Student: What chemical problem does this site pose for an antibody?

Tutor: The target, single-stranded DNA-binding protein from Deinococcus, presents lysine, arginine and glutamate side chains close to leucines, alanines and tyrosines. A binder has to cover the oily patches while leaving charged and polar groups with water or a suitable partner. Every structure and effect we discuss is a prediction from a structural model, plausible but unverified by experiment.

Student: Here are the sequences, numbered sequentially along each chain.

Target: MTQKPQQQPQTQFYLVGKVPVEWTEESDGSVTVRAFNPLLGGFVTDARYYGAVQFEDMGRVQRIDRAAFEQAVRELQAAYSVPA

Starting antibody Fv: VH: EVKLHQSGAELVNPGASVKISCKAPGYTFSSKITEWVKQRPGHGLEWIGEIWSSIRITNYNEKFKDKATFTADTSSNTAYMQLSSLTSDDSAVYYCAKALLRYWGQGTTVTVSS VL: DIELTQSPSSMYASLGERVTITCKASQDIDGELNWFQQKPGKSPKTLIYHASRLEDGVPSRFSGSGSGQDYSLIISSLEFEDMGIYYCLQYYDTTNTFGGGTKLELK

Backbone model:
Amino acid sequence: MTQKPQQQPQTQFYLVGKVPVEWTEESDGSVTVRAFNPLLGGFVTDARYYGAVQFEDMGRVQRIDRAAFEQAVRELQAAYSVPA
Amino acid sequence: EVKLHQSGAELVNPGASVKISCKAPGYTFSSKITEWVKQRPGHGLEWIGEIWSSIRITNYNEKFKDKATFTADTSSNTAYMQLSSLTSDDSAVYYCAKALLRYWGQGTTVTVSS
Amino acid sequence: DIELTQSPSSMYASLGERVTITCKASQDIDGELNWFQQKPGKSPKTLIYHASRLEDGVPSRFSGSGSGQDYSLIISSLEFEDMGIYYCLQYYDTTNTFGGGTKLELK
Repeated sequence: MTQKPQQQPQTQFYLVGKVPVEWTEESDGSVTVRAFNPLLGGFVTDARYYGAVQFEDMGRVQRIDRAAFEQAVRELQAAYSVPA
Repeated sequence: EVKLHQSGAELVNPGASVKISCKAPGYTFSSKITEWVKQRPGHGLEWIGEIWSSIRITNYNEKFKDKATFTADTSSNTAYMQLSSLTSDDSAVYYCAKALLRYWGQGTTVTVSS
Repeated sequence: DIELTQSPSSMYASLGERVTITCKASQDIDGELNWFQQKPGKSPKTLIYHASRLEDGVPSRFSGSGSGQDYSLIISSLEFEDMGIYYCLQYYDTTNTFGGGTKLELK
């Protein structure tokens, strides 16, 4: 049984399909995955994104940096907030 | 209502290239995600690919990876698709769309002479 | 690529009739599916996004439902202006795909 030493949280970012995803490895070694759903106005947790990122599904997952993630979130939020 | 403006119809020779533009008027929404779609006469819609210009990502349908090239000019808020090595199979209406295909351009007819 | 199979490929329907058009994905796409209407000579128009969300300006007689692999577009009471071709599209993976279309004609 391997116990990870306590570390600073590490956050990585992805596009899973068209969905910006935040992947955070917490200090206790657990992982939090949050997907941005513009229809809900925020982040949601969905285990399917955990599996997609964990196995690096190349047909679906693209790694991005924090700046690109934040820009993608802003663009998607704005696109879905524009009234008819 | 957001409406996208595309460049005008093209009549071109086989083997030539054409560049189609797509511009959002006034650009009142911030989406820099442009999708491109092909429709041959009497056929359904085909997704060509997309450009996420603000984060420098392009995704192509494998069928079109050697046919289409996407670029964008952020100073003019215009996206472009270049089609190369044109054949009669490339004769079609080409659409641009934005915000995950929620807003559409009027289409650009490309006719490749036989 | 994720394949989308629309049914039927064409149909006739009467004014006031409830119309259902289906779209089946080759795998679970978690509701990442849009519906479009295209009238002759016109560009497509988005009706439904994310399986069930009605686009602004689209009449309330249109609705979408489904999950997993199976999705439906429903017109509760057909009107003359609803004639045209309807397409589904998935955006679940990096490559989007359209269904083959459903032509809706007045009986």

What does light-chain D30Q, in CDR-L1, do?

Tutor: It is predicted to be harmless. Asp30 forms a salt bridge with target Arg48, whereas glutamine only rests against it. The bridge seems dispensable, perhaps because light-chain Asp28 also pairs with that arginine. With no gain, the starting sequence remains the working design.

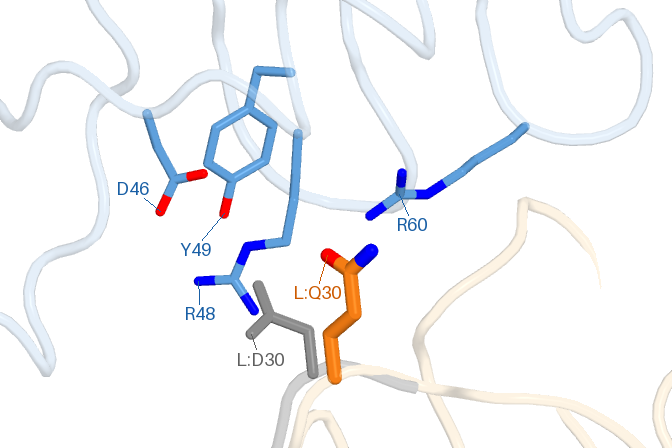
Light-chain D30Q near target Asp46 and Arg48, with the old side chain gray, the new one orange and target residues blue. Throughout, dashed lines are the polar contacts of just the one model drawn; a bond that most other predictions lack is treated as absent in the text.

Student: How about light-chain T94Y, in CDR-L3?

Tutor: That mutant is a poorer predicted binder. Thr94 hydrogen-bonds with target Lys18 and the backbone of Gly59. Tyrosine gives up those bonds to reach target Val16, Ala52, Glu56 and Arg60. The large ring probably disturbs a close fit that its new contacts cannot replace.

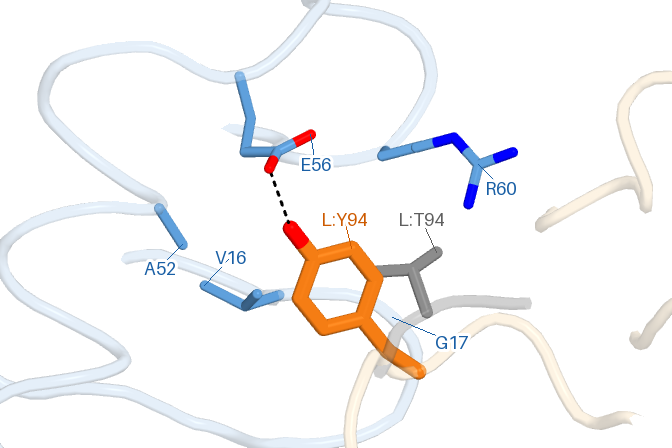
Light-chain T94Y near target Val16, Ala52, Glu56 and Arg60, with the old binder overlaid on the new arrangement.

Student: And heavy-chain A99M + light-chain Y92R?

Tutor: The pair is predicted to be harmful. In CDR-H3, methionine extends alanine's faint contact to cover target Ala78 and Ala79. In CDR-L3, Tyr92 lies against target Arg60 and hydrogen-bonds to it, while arginine puts positive charge near both Arg48 and Arg60. Repulsion is plausible, though neither mutation is tested alone.

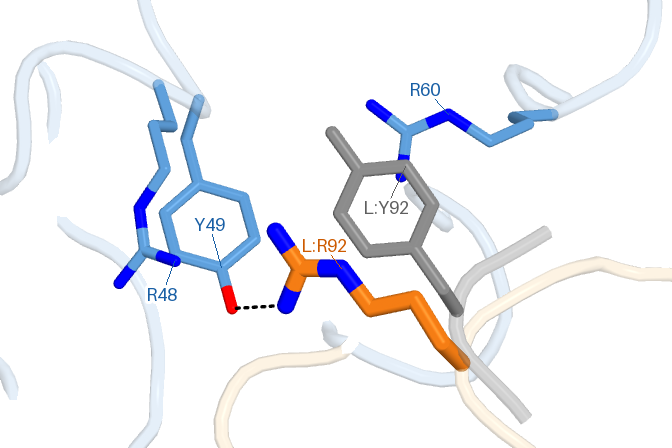
Light-chain Y92R beside target Arg48, Tyr49 and Arg60.

Student: What happens with light-chain D30H?

Tutor: Predicted binding is about the same. Like glutamine, histidine keeps contact with target Arg48 without the salt bridge, so this position appears tolerant. We keep the working design.

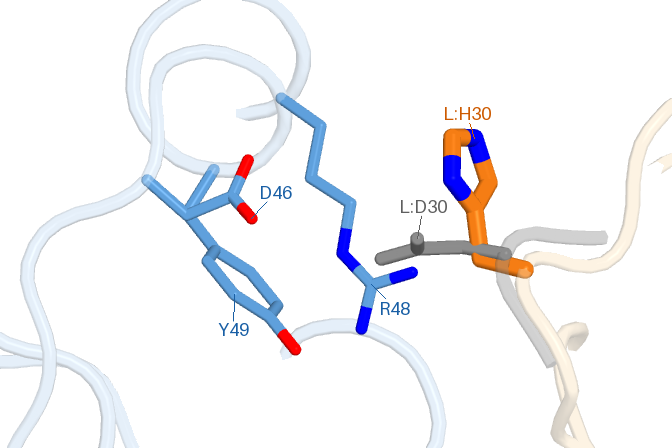
Light-chain D30H beside target Asp46, Arg48 and Tyr49.

Student: What about heavy-chain R102V + light-chain Y91W?

Tutor: This mutant is predicted to bind more weakly. Valine in CDR-H3 still meets target Tyr80 but cannot make arginine's hydrogen bond to the Ala79 backbone. Tryptophan in CDR-L3 keeps tyrosine's contact with target Lys18 and adds Leu39. Either the lost bond or the bulkier ring could be responsible.

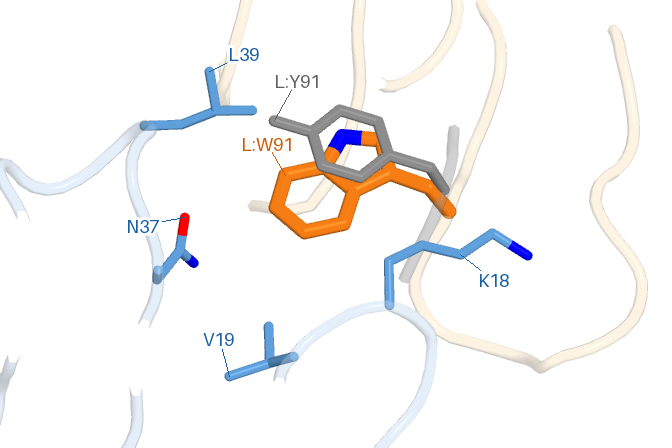
Light-chain Y91W among target Lys18, Val19, Asn37 and Leu39.

Student: How does heavy-chain N59Y + light-chain D56T fare?

Tutor: It is a poorer predicted binder. Asn59, in CDR-H2, hydrogen-bonds to target Gln62. Tyrosine instead leans on target Lys18, which loses contact with heavy-chain Leu100 and light-chain Tyr91. Position 56, in CDR-L2, only grazes the target's tail with either residue. That points toward the tyrosine, without isolating it.

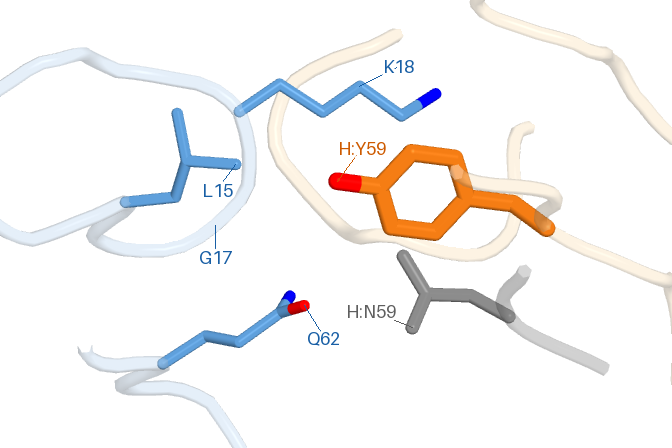
Heavy-chain N59Y near target Leu15, Gly17, Lys18 and Gln62.

Student: And heavy-chain I55V, in CDR-H2?

Tutor: The mutation is predicted to be harmless. Isoleucine sits against Ala68 and Gln71 on a target helix, and valine keeps both while adding Ala72. Either branched, nonpolar side chain seems to suit this surface, so Ile55 stays.

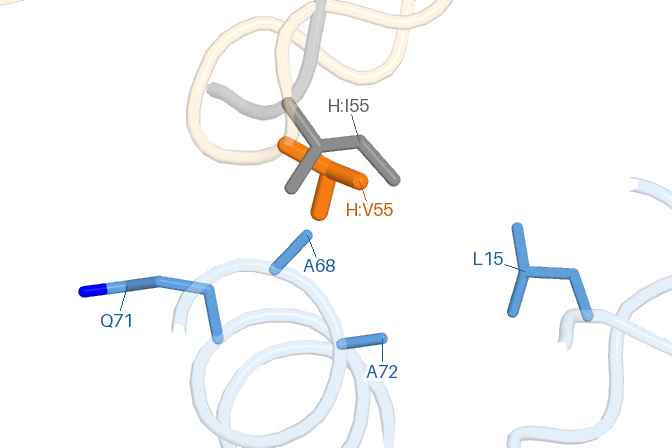
Heavy-chain I55V against target Ala68, Gln71 and Ala72.

Student: What does heavy-chain W52R do in the same loop?

Tutor: It is predicted to be helpful, and becomes the working design. Tryptophan lies against target Leu15, Lys18 and Ala72, whereas arginine only brushes those residues, Gly17 and Glu75. Elsewhere, light-chain His50 gains a hydrogen bond to target Tyr80, and heavy-chain Leu100 reaches Ala79. Positive charge near Glu75 may help, but arginine's own contacts do not clearly explain the gain.

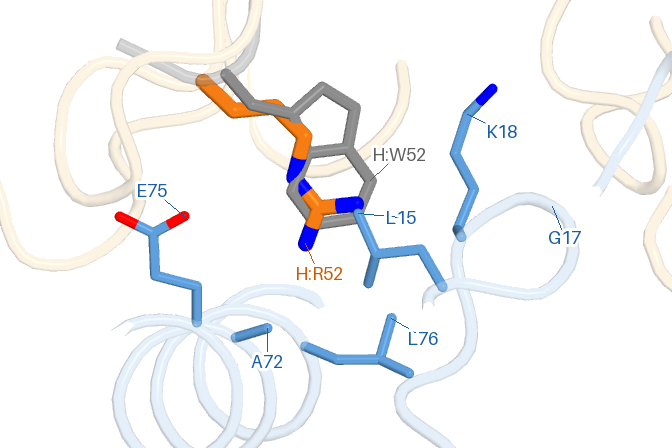
Heavy-chain W52R among target Leu15, Lys18, Ala72 and Glu75.

Student: On that design, what about heavy-chain K32H + light-chain D30Q?

Tutor: The mutant is predicted to bind more tightly, so both mutations join the working design. In CDR-H1, lysine hardly reaches target Glu75, but histidine hydrogen-bonds to it. Gln30 gives up the Arg48 salt bridge while removing a negative charge near target Asp46. D30Q alone was neutral earlier, which hints at the histidine, but the background has changed and the credit remains uncertain.

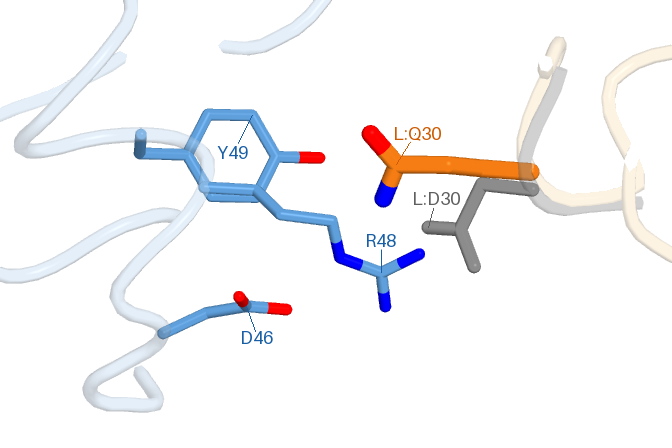
Light-chain D30Q near target Asp46, Arg48 and Tyr49.

Student: How about light-chain D93S, in CDR-L3?

Tutor: It is predicted to be neutral, and is not kept. Serine loses aspartate's contact with target Arg60 but retains the hydrogen bond to Lys18. That bond uses the binder's backbone, which may explain why the side chain can change.

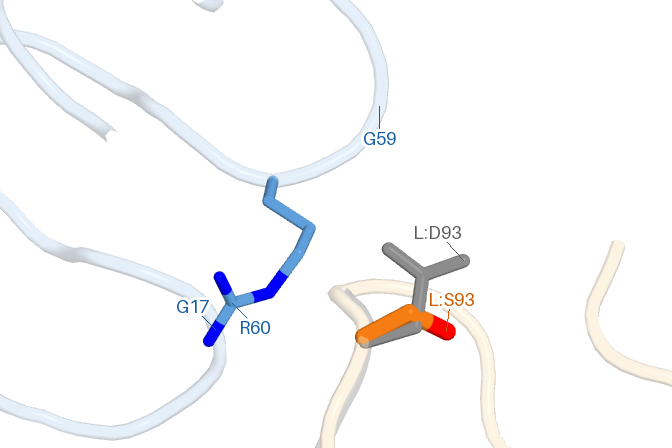
Light-chain D93S near target Gly17, Gly59 and Arg60.

Student: And heavy-chain E50W, in CDR-H2?

Tutor: That is predicted to be very harmful. Glu50 forms a salt bridge with target Lys18. Tryptophan presses against Gly17 and Lys18 instead, and the antibody shifts on the target. Heavy-chain Glu35 picks up a bridge to the lysine, yet does not rescue the mutant. Both charge and size probably matter at position 50.

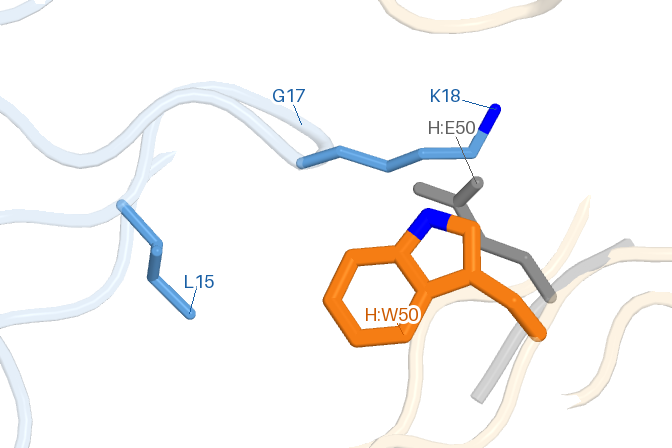
Heavy-chain E50W near target Leu15, Gly17 and Lys18, with the old binder overlaid on the new arrangement.

Student: What happens with heavy-chain I57G + N59D?

Tutor: It is a far poorer predicted binder. In the working design, these CDR-H2 residues make only light contact, Ile57 with target Leu15, Gln62 and Ile64, and Asn59 with Gln62. The mutant cannot be placed reliably on the target, so there are no new contacts to interpret. Glycine could loosen the loop, or the added charge could be unwelcome.

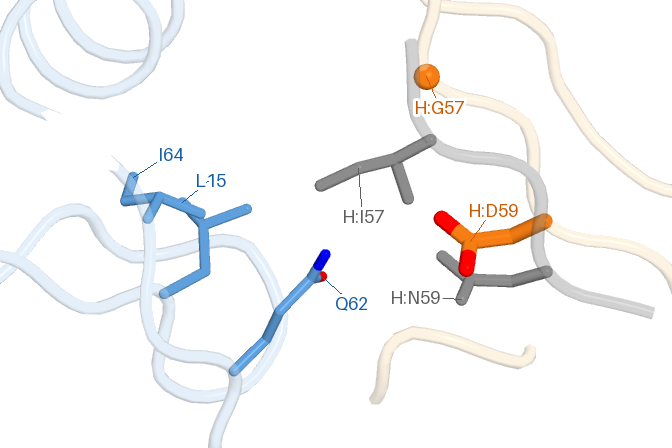
The site of heavy-chain I57G + N59D, near target Leu15, Gln62 and Ile64.

Student: What about light-chain D28E + D56G?

Tutor: Together they are predicted to be harmless, and the working design stands. In CDR-L1, glutamate preserves aspartate's salt bridge with target Arg48. Glycine at 56 loses only a glancing contact with target Ala84, so little changes at the interface.

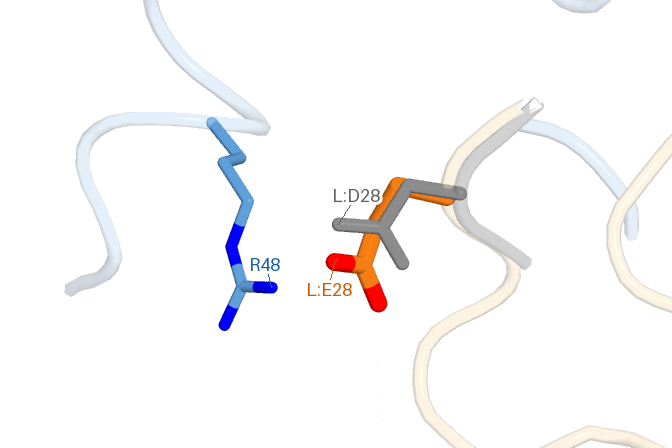
Light-chain D28E beside target Arg48.

Student: And light-chain E32F, in CDR-L1?

Tutor: This mutant is a better predicted binder and takes over as the working design. By now Glu32 only skims target Val19 and Tyr49, while phenylalanine settles against Val19. Replacing an underused charge with a ring that covers a nonpolar side chain is the likely benefit.

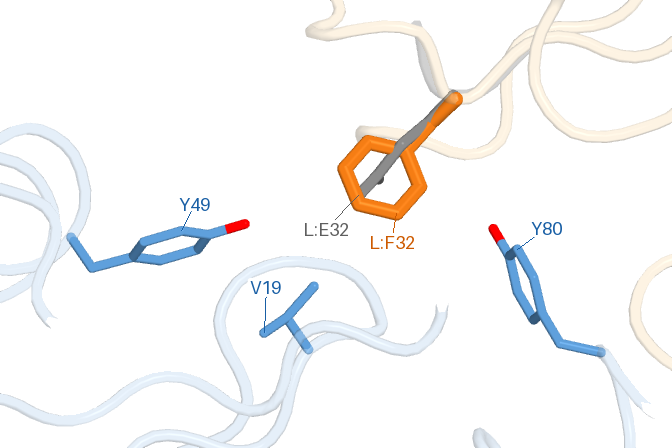
Light-chain E32F near target Val19, Tyr49 and Tyr80.

Student: How does light-chain H50L, in CDR-L2, compare?

Tutor: It is predicted to bind more weakly. Histidine contacts target Leu39 and Tyr80 and hydrogen-bonds to the latter. Leucine touches both and adds Pro38, but cannot make that bond. Across the interface, heavy-chain Arg52 also loses a salt bridge it has by now formed with target Glu75. Extra oily contact apparently does not compensate.

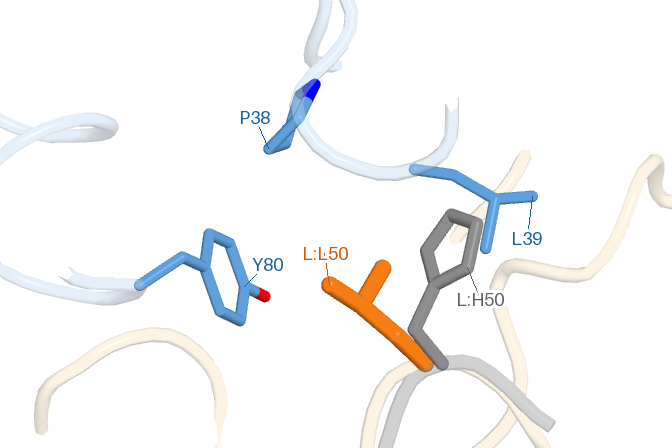
Light-chain H50L against target Pro38, Leu39 and Tyr80.

Student: What does heavy-chain I57T do?

Tutor: The mutant is predicted to bind much more weakly. Threonine makes firmer contact with target Leu15 than isoleucine does, but the antibody shifts, losing contacts with target Glu75, Ala79 and Pro83. Isoleucine's faint contacts do not explain so large an effect. Since the glycine-containing mutant also fared badly, Ile57 may support the loop's shape or placement.

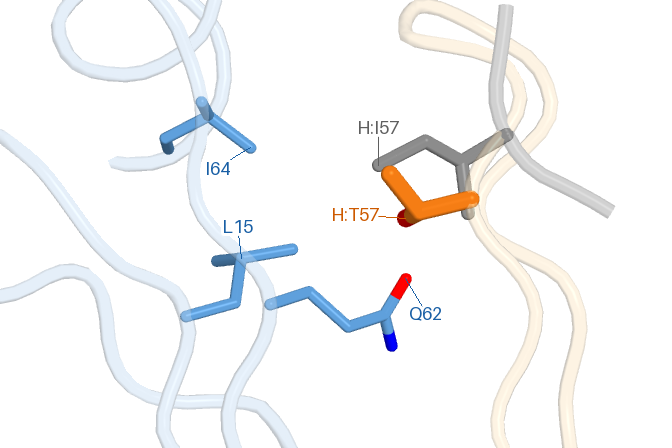
Heavy-chain I57T near target Leu15, Gln62 and Ile64.

Student: How about light-chain H50Y + R53N, both in CDR-L2?

Tutor: The combination is predicted to be harmful. Tyrosine hydrogen-bonds to target Asn37 and touches Leu39 and Leu40, but abandons Tyr80. Asparagine retains little of arginine's contact with Leu39. As with H50L, the bond to Tyr80 is gone, though R53N could contribute too.

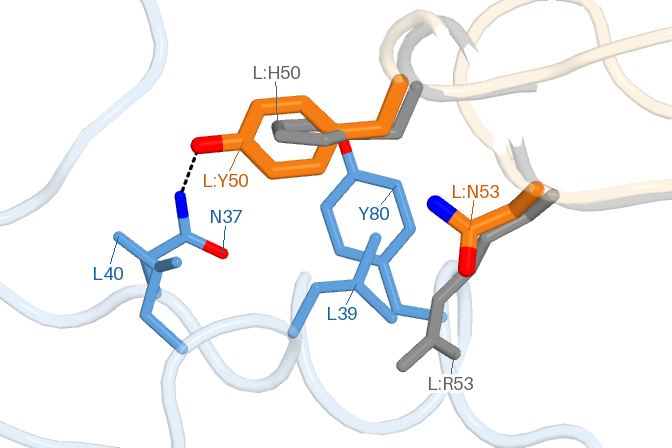
Light-chain H50Y + R53N near target Asn37, Leu39, Leu40 and Tyr80.

Student: And light-chain Y91L?

Tutor: It is a poorer predicted binder. In the working design, Tyr91 lies against target Lys18 and Tyr80 and hydrogen-bonds to Tyr80. Leucine scarcely reaches the lysine and loses the tyrosine altogether. The ring's reach and its hydroxyl both seem useful.

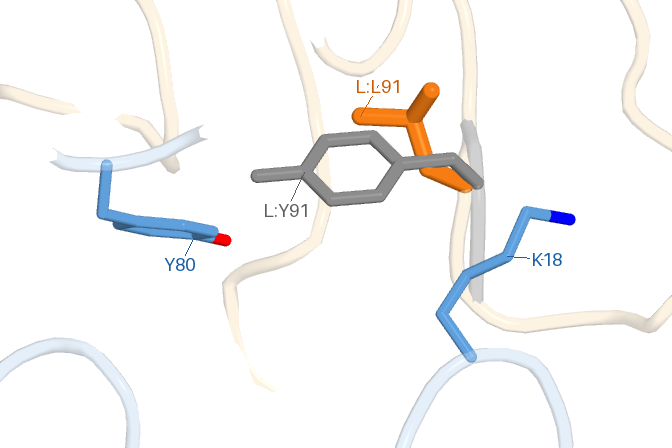
Light-chain Y91L near target Lys18 and Tyr80.

Student: Which design comes out best overall?

Tutor: The one carrying heavy-chain K32H + W52R and light-chain D30Q + E32F. It is a far better predicted binder than the start, and its interface is modelled with confidence.

Final design: VH: EVKLHQSGAELVNPGASVKISCKAPGYTFSSHITEWVKQRPGHGLEWIGEIRSSIRITNYNEKFKDKATFTADTSSNTAYMQLSSLTSDDSAVYYCAKALLRYWGQGTTVTVSS VL: DIELTQSPSSMYASLGERVTITCKASQDIQGFLNWFQQKPGKSPKTLIYHASRLEDGVPSRFSGSGSGQDYSLIISSLEFEDMGIYYCLQYYDTTNTFGGGTKLELK

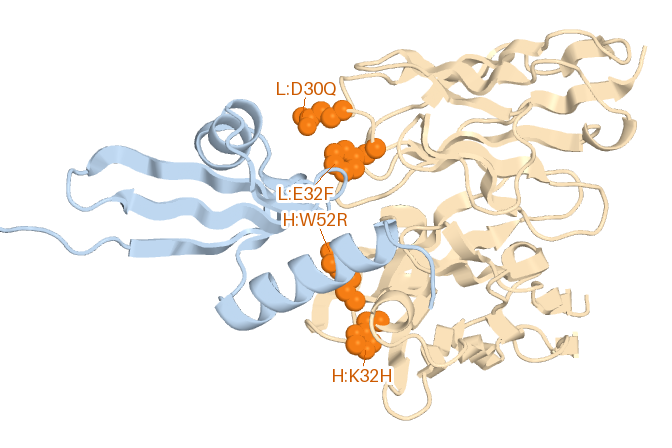
The final complex, with the target pale blue, the binder pale orange and side chains that differ from the start as orange spheres.

Student: So what does this target want from a binder?

Tutor: The predictions favor polar partners around target Lys18: a salt bridge from heavy-chain Glu50 and hydrogen bonds from light-chain Asn96 and the backbone at 93 and 94. At target Glu75, they favor heavy-chain Arg52 for a salt bridge, with His32 and Ser54 for hydrogen bonds.

Target Tyr80 is best served by rings that also hydrogen-bond, light-chain His50 and Tyr91. Nearby, heavy-chain Arg102 bonds to the target's backbone, while light-chain Tyr92 holds target Arg60. Nonpolar side chains suit light-chain 32, against target Val19, and heavy-chain 55, against the helix. Light-chain 30 and 93 allow some variation.

The predictions argue against bulky rings at heavy-chain 50 or light-chain 94, against leucine in place of the Tyr80 partners, and against shrinking heavy-chain Ile57, however slight its contacts look. More tentatively, they disfavor added positive charge beside target Arg48 and Arg60.